The starting design was a 122-residue nanobody modelled against a PRC-barrel domain containing protein from Halobacteria. It lay across the strands and loops of this strongly acidic target, using framework residues alongside CDR2 and CDR3. All structures and effects on binding were computed predictions, not measurements. Residues are numbered sequentially along each chain, without an antibody numbering scheme.

Target: MPELTEDDVANAVVDGEGNRIGIVADVEDGTAYVDPADDLAGPLKTKLDWGADTKDTYPLRNDAIADVTDDEVRLRDEYVGH

Starting design: QWQLVESGGGLVQAGGSLRLSCTASGFTFSRFPIGWYRQTAGNEREWVAFIKPGGREVYADSVKGRFTISRDNAKNTVYLQMNSLKPEDTAVYYCAAVDTSSRGGYFSNFYWGQGTPVTVSS

The two are predicted to dock like this:
Amino acid sequence: MPELTEDDVANAVVDGEGNRIGIVADVEDGTAYVDPADDLAGPLKTKLDWGADTKDTYPLRNDAIADVTDDEVRLRDEYVGH
Amino acid sequence: QWQLVESGGGLVQAGGSLRLSCTASGFTFSRFPIGWYRQTAGNEREWVAFIKPGGREVYADSVKGRFTISRDNAKNTVYLQMNSLKPEDTAVYYCAAVDTSSRGGYFSNFYWGQGTPVTVSS
């Protein structure tokens, strides 16, 4: 399992179809907190459990992550905007 | 303490280019992610491009291939070269730096410049 660190701040978050849906704004205790794109699709927000709270960043569950590269946090294939 | 000052905004025709600059003081920007957000009227700020401490560049899909972020360590300056500009790129552009050594809830670890307006006319 990829382990996230502060080195992953500013990585793009990429959905199962390759769309950049947000950016890692912070990492705390191995968990990424994501600033989502303004146009993030509602179904994808629901799948990520990024509900209607008032926070500007959202925790990304590690079980949603398929891969972490130098500049991307890539989500598993089922995390798509439809 | 941490200060960011943008320059280079202006009015440009669609298809044209602009180069934004952001000069940092109060910290060594090479140790922290630094980049750009933009904000259109009536909308929240959205991320555009960042350069990571290791030199890796990260871009939003809407600008990838058209914008290039770079840095000059000797001048503590980050640049955004914006090419092939479109009217939808019209926004106030903000330089941002992230203090990754502190907790960041609600962008509390982000430091912002004053913003530099960019207008792209059709």

At the centre of the interface, binder Trp47, Phe50, Val98 and Phe110 covered a nonpolar patch formed by target Val9, Ala10, Gly22, Ile23 and Ala25. Polar contacts surrounded it: binder Lys52 hydrogen-bonded to target Asn11 and the backbone of Asp7 and Asp70, while binder Asp61 and Arg103 formed salt bridges with target Arg20 and Glu28, respectively. Each variant was made from, and compared with, the best binder up to that point, termed the parent.

The first variant carried Ser102→Lys/Phe107→His in CDR3. Ser102 had made no stable contact, whereas Phe107 had rested against target Asp35, Asp56 and Thr57. The complex was predicted to form more readily, and this variant became the parent. His107 hydrogen-bonded to target Asp35, and Lys102 grazed target Asp26. Either the new bond or the added positive charge near an acidic surface could have been responsible.

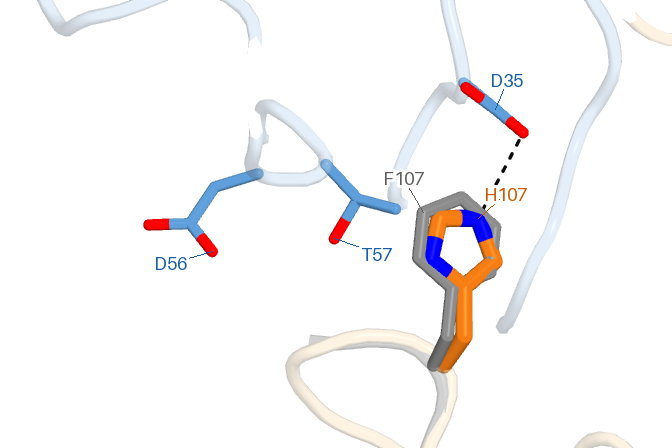
Phe107→His beside target Asp35, Asp56 and Thr57, with the old side chain gray, the new one orange and target residues blue. Throughout, dashed lines are the polar contacts of just the one model drawn; some don't hold up in repeat predictions, and the text doesn't count them.

Phe50→Tyr/Arg103→His altered a CDR2 ring lying on target Ala10 and Ile23 and the CDR3 arginine paired with target Glu28. These mutations were predicted to hinder binding. Tyr50 kept the same partners, and His103 still touched Glu28 while hydrogen-bonding to target Asp26 and the Val27 backbone. The new bonds may not have repaid the lost charge, or the tyrosine hydroxyl may have suited the nonpolar patch poorly.

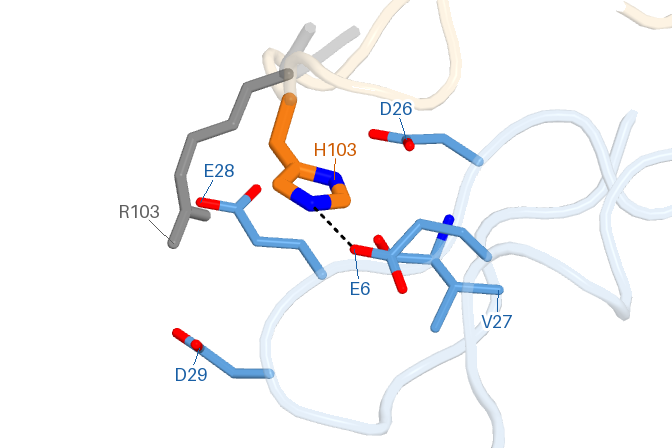
Arg103→His with target Asp26, Val27, Glu28 and Asp29.

In Glu57→Asn/Asn109→His, both original residues were peripheral, with Glu57 in CDR2 brushing target Asp71 and Asn109 in CDR3 brushing target Ala25 and Asp26. The variant was predicted to be a poorer binder than the parent. His109 settled against Asp26, but binder Gly104 lost its bond to that residue, Arg103 its salt bridge and Tyr59 its backbone bond to target Arg20. The larger ring may have displaced neighbouring CDR3 contacts.

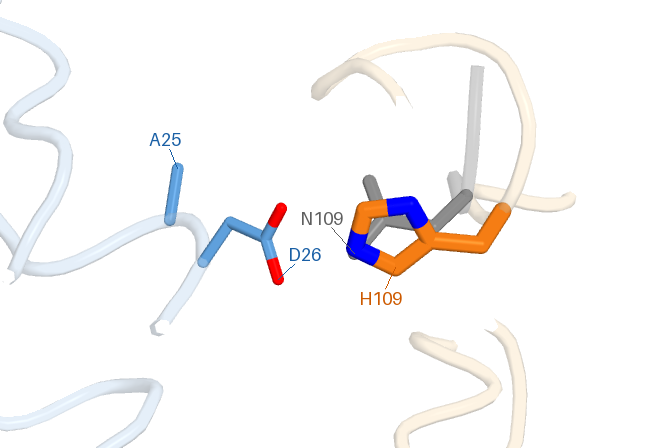
Asn109→His beside target Ala25 and Asp26.

Phe50→Met/Lys52→Val replaced two CDR2 residues, the ring on target Ala10 and Ile23 and the lysine bonded to target Asp7, Asn11 and Asp70. Predicted binding deteriorated sharply, and the binder could not be placed reliably on the target. Valine has neither the reach nor the amino group to make the lysine's hydrogen bonds, which offered a plausible cause, although loss of the ring may also have contributed.

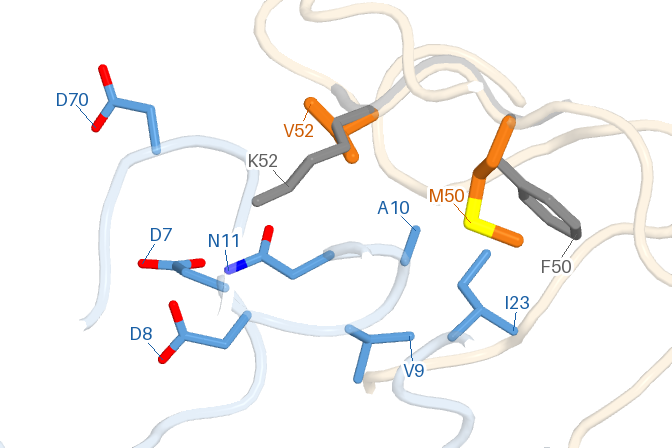
Phe50→Met/Lys52→Val laid onto the parent's pose, with target Asp7, Ala10, Asn11, Ile23 and Asp70.

Tyr59→Ala/Arg103→Tyr changed a CDR2 residue whose backbone bonded to target Arg20, together with the arginine that engaged target Glu28. The modelled hold on the target loosened. Ala59 preserved the backbone bond, which needs no particular side chain, and Tyr103 lay against Glu28 without a salt bridge. Contact alone therefore seemed a poor substitute for positive charge at this position.

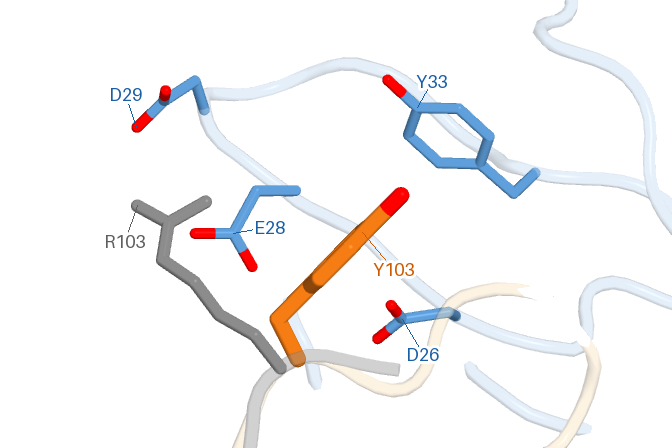
Arg103→Tyr among target Asp26, Glu28, Asp29 and Tyr33.

The same two residues, with their contacts to target Arg20 and Glu28, were changed in Tyr59→Trp/Arg103→Lys. This variant was computed to be affinity-neutral, and the parent was retained. Trp59 kept the backbone bond, Lys103 lay against Glu28, and binder His107 gained a hydrogen bond to target Asp56. Although lysine formed no salt bridge, its charge may have sufficed near this cluster of carboxylates.

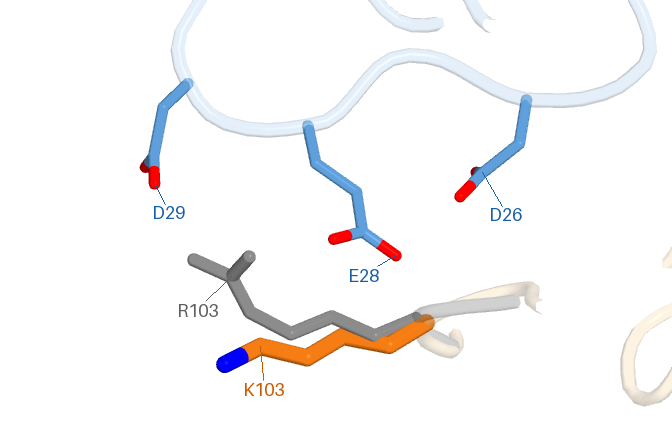
Arg103→Lys near target Asp26, Glu28 and Asp29.

Tyr59→Phe/His107→Tyr involved the backbone bond to target Arg20 and the histidine's hydrogen bond to target Asp35. The complex was expected to form less readily. Tyr107 still bonded to Asp35 and also pressed against target Asp56, but Phe59 only skimmed Arg20. A small shift of the binder around the larger residue at 107 might have cost the backbone bond, though the two effects could not be separated.

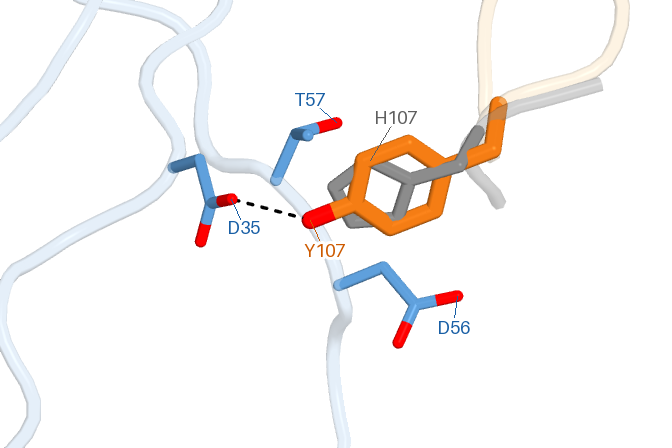
His107→Tyr with target Asp35, Asp56 and Thr57.

In Val58→Asn/Gly104→Ser, the CDR2 valine had rested on target Ala12, and the CDR3 glycine had bonded through its backbone to target Asp26 and Glu28. The pair hindered binding in the prediction. Asn58 gained hydrogen bonds to the backbone of target Ala10 and Asp71, but Ser104 made no lasting contact and binder Arg103 lost its salt bridge. Glycine may have permitted a loop conformation that serine disfavoured.

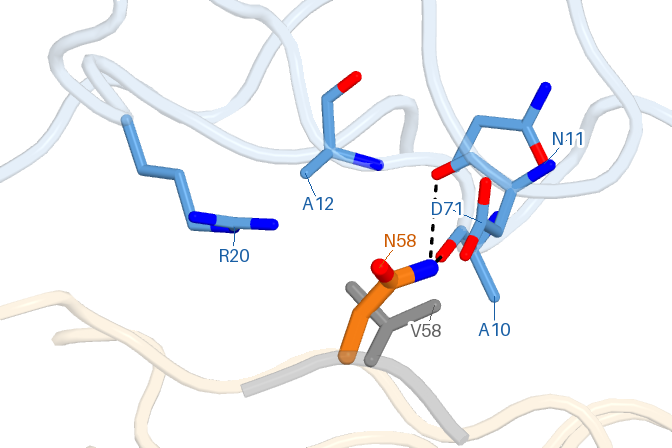
Val58→Asn beside target Ala10, Asn11, Ala12 and Asp71.

Pro33→Ile/Arg56→Tyr exchanged a CDR1 proline touching target Ala10 and a CDR2 arginine salt-bridged to target Asp70. The result was predicted to be a far poorer binder than the parent. No dependable arrangement of the complex emerged, so new contacts could not be assigned. Removal of a complementary charge and crowding by the branched isoleucine were both possible explanations.

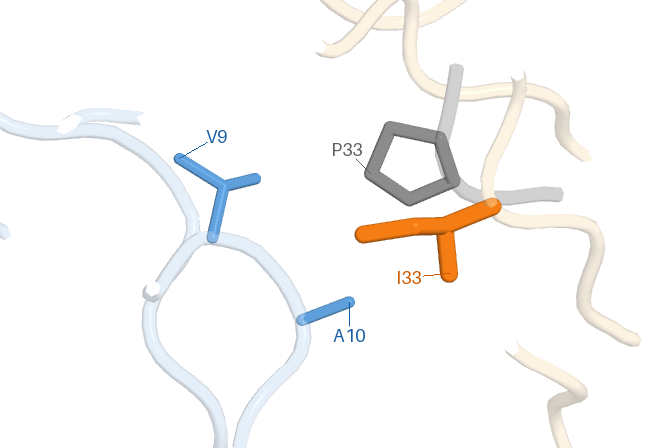
Pro33→Ile next to target Val9 and Ala10.

Thr100→Asn/Arg103→Asn affected two CDR3 residues, the threonine against target Glu6 and Val9 and the arginine paired with target Glu28. Computed binding deteriorated greatly, leaving the binder's position uncertain. Asparagine offers neither threonine's methyl group nor arginine's length and charge, so the loop had probably lost nonpolar and electrostatic support together.

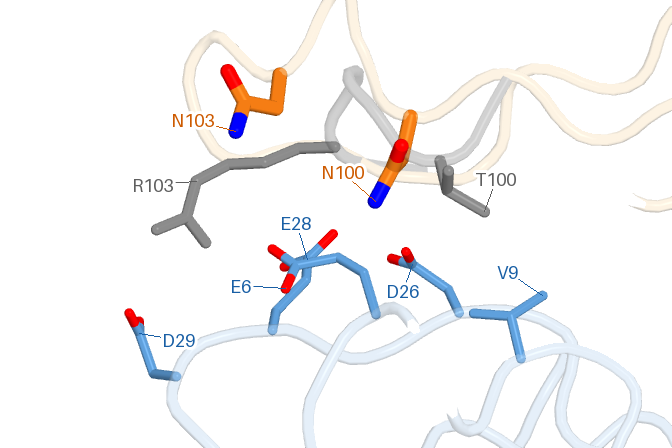
Thr100→Asn/Arg103→Asn superposed on the parent's pose, with target Glu6, Val9, Asp26, Glu28 and Asp29.

Val98→Ile/Lys102→Arg made two conservative changes in CDR3, where the valine had contacted target Val9 and the lysine had scarcely reached target Asp26. The predicted hold on the target tightened, and both mutations passed into the new parent. Ile98 remained on Val9, while Arg102 had no consistent partner. The extra carbon of isoleucine may have filled the nonpolar contact better, but the contacts alone did not explain the gain.

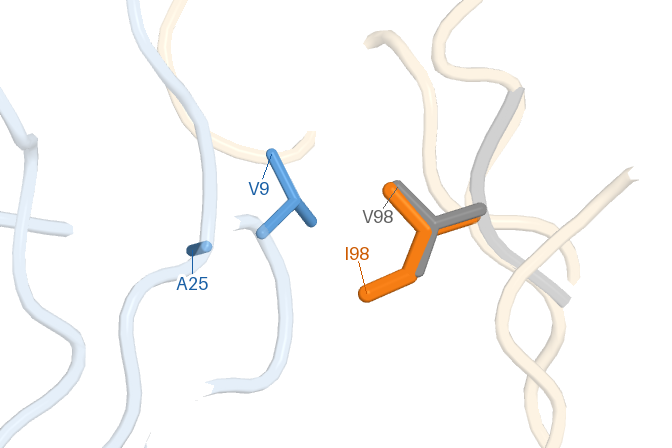
Val98→Ile with target Val9 and Ala25.

Val58→Phe/Phe110→Leu enlarged the CDR2 residue on target Ala12 and reduced the CDR3 residue on target Ala25. The variant was computed to be strongly affinity-reducing and gave no trustworthy model of the complex. A ring may have been too bulky at 58, while leucine may have covered the small alanine less well than phenylalanine had.

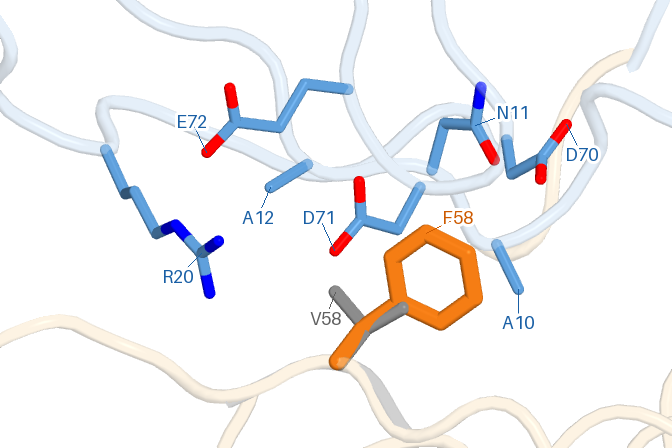
Val58→Phe laid onto the parent's pose near target Asn11, Ala12, Arg20 and Asp71.

Lys52→Leu/His107→Asn replaced the lysine bonded to target Asp7, Asn11 and Asp70 and the histidine that contacted target Asp35 and Thr57. The complex was predicted to form far less readily, and its geometry could not be established. Like valine before it, leucine put a hydrocarbon among hydrogen-bond acceptors. Both results pointed to a need for the lysine's amino group, although neither variant changed it alone.

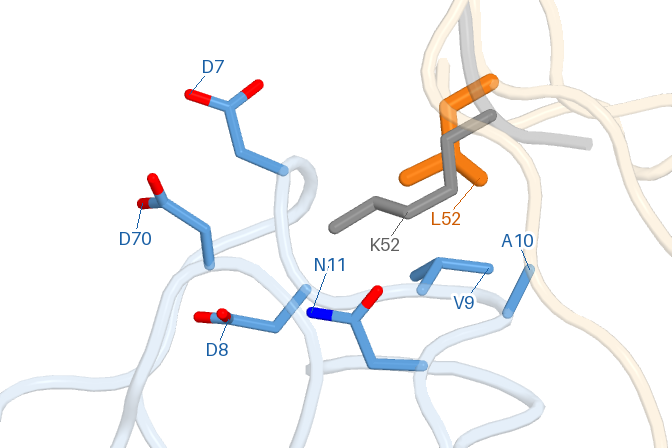
Lys52→Leu among target Asp7, Asn11 and Asp70.

In Gly105→Tyr/Tyr106→Gln, the CDR3 glycine had lightly touched target Asp26 and Glu28, and the adjacent tyrosine had leaned on target Asp56. The mutations were expected to hinder binding. Tyr105 only grazed Glu28 despite its size, and Gln106 found no stable partner. The loop appeared to have given up a contact, and perhaps useful flexibility, for little in return.

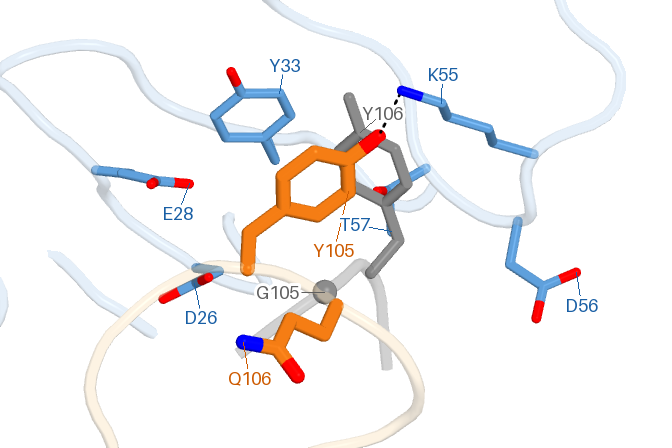
Gly105→Tyr/Tyr106→Gln with target Asp26, Glu28, Tyr33 and Asp56.

Val58→Leu/Thr100→Pro changed the residues resting on target Ala12 and Val9, respectively. The variant was modelled as a much poorer binder than the parent. Leu58 moved onto target Asn11, and Pro100 touched target Glu6 and Val9. Binder Phe50 lost target Ala10, and binder Arg56 switched its salt bridge from target Asp70 to Asp71. The longer leucine may have displaced CDR2, and proline may have constrained CDR3.

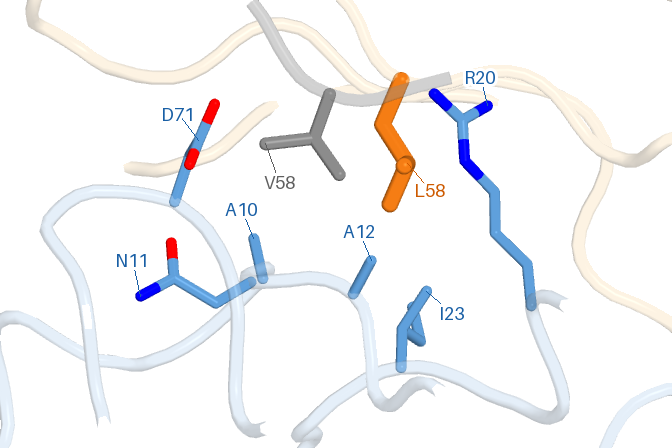
Val58→Leu beside target Ala10, Asn11, Ala12 and Asp71.

Arg103→Lys/Tyr106→Phe altered an arginine that, in this parent, paired with target Asp29, and the tyrosine on target Asp56. Predicted binding remained comparable, so the parent was kept. Lys103 only brushed target Glu28, Phe106 lay against target Ala25, Asp35 and Thr57, and binder His107 moved its hydrogen bond from target Asp35 to Asp56. Retained charge and new packing may have offset the lost salt bridge.

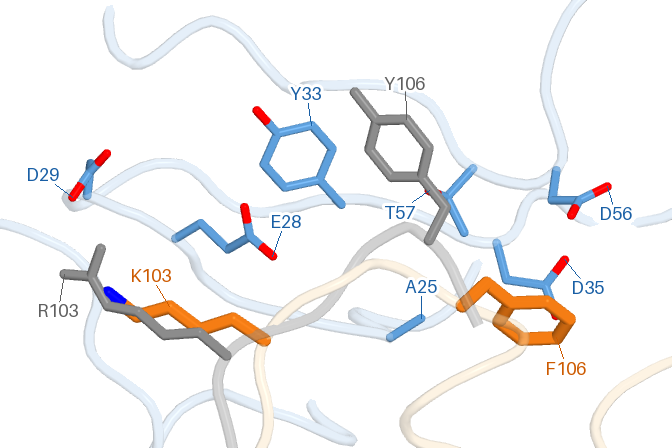
Arg103→Lys/Tyr106→Phe with target Ala25, Glu28, Asp29, Asp35, Asp56 and Thr57.

Glu57→Thr/Ile98→Val changed the glutamate at the edge of target Asp71 and restored valine opposite target Val9. The computed hold on the target loosened. Val98 still met Val9, Thr57 had no regular contact, and binder Arg103 lost its salt bridge to target Asp29. This was consistent with a preference for isoleucine at 98, but the earlier variant lacking Glu57 had also fallen behind, so either mutation could have mattered.

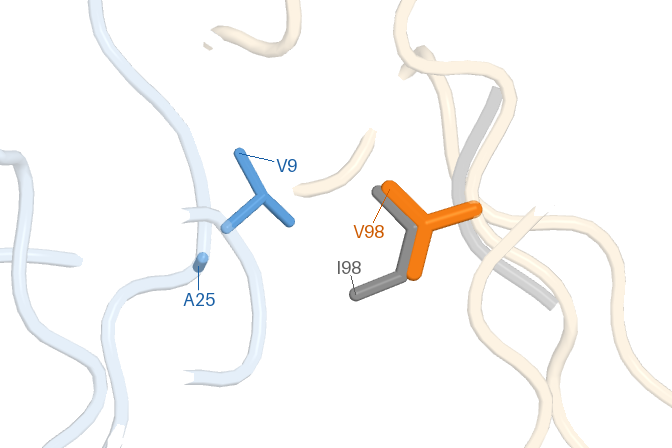
Ile98→Val near target Val9 and Ala25.

Tyr106→Arg/His107→Phe replaced the tyrosine on target Asp56 and the histidine that bonded to target Asp35 and touched Thr57. The variant was predicted to be affinity-enhancing and was carried forward. Arg106 kept the contact with Asp56 and added a salt bridge to it, while Phe107 rested on Asp35 and Thr57. The new charge pair was a likely contributor, and the histidine's hydrogen bond appeared dispensable in this setting.

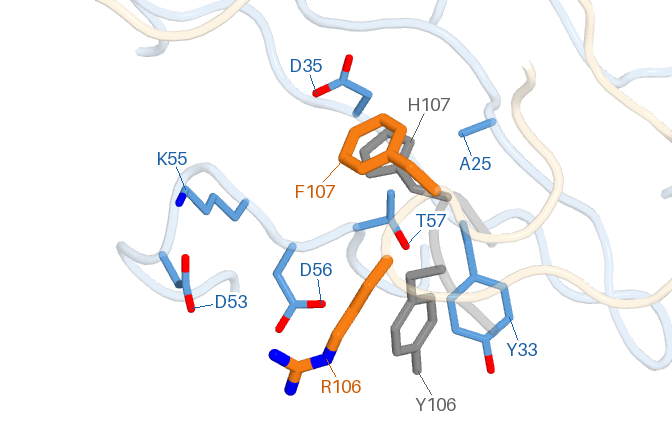
Tyr106→Arg/His107→Phe among target Asp35, Lys55, Asp56 and Thr57.

This last variant was the best overall and was predicted to bind far better than the starting design, although its interface was modelled with only moderate confidence. Its net changes were Val98→Ile/Ser102→Arg/Tyr106→Arg, all in CDR3, since position 107 had returned to phenylalanine.

Final design: QWQLVESGGGLVQAGGSLRLSCTASGFTFSRFPIGWYRQTAGNEREWVAFIKPGGREVYADSVKGRFTISRDNAKNTVYLQMNSLKPEDTAVYYCAAIDTSRRGGRFSNFYWGQGTPVTVSS

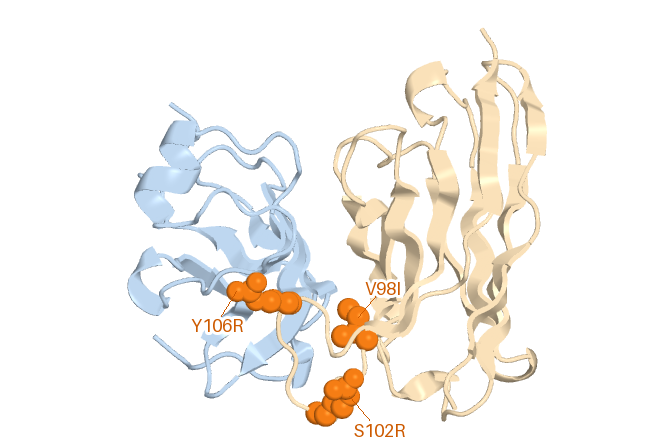
The whole final complex, with the target pale blue, the binder pale orange and side chains that differ from the start as orange spheres.

Taken together, the predictions favoured a closely fitted nonpolar centre bordered by positive charge, though the pairing of mutations left each positional preference an inference. In the centre, binder Trp47 and Phe50 covered target Ile23, Pro33 and Phe50 met target Ala10, Ile98 and Thr100 met target Val9, and Phe110 covered target Ala25. Compact valine was preferred at binder position 58, against target Ala12. Framework Tyr37 and Asp61 supplied hydrogen bonds to target Asp35 and Arg20 but, like Trp47, were never varied.

Around this centre, the favoured binder had Lys52 donating hydrogen bonds to target Asp7, Asn11 and Asp70, Arg56 beside target Asp70, arginine or lysine at 103 near target Glu28 and Asp29, and Arg106 paired with target Asp56. Glycine at 104 brought the binder backbone to target Asp26 and Glu28, and either phenylalanine or histidine served at 107. The predictions argued against hydrophobic residues at 52, uncharged residues at 103, larger side chains at 58, and replacement of Glu57, Thr100 or the glycines at 104 and 105. They also disfavoured new hydrogen bonds gained at the expense of the contacts that held CDR3 against the acidic surface.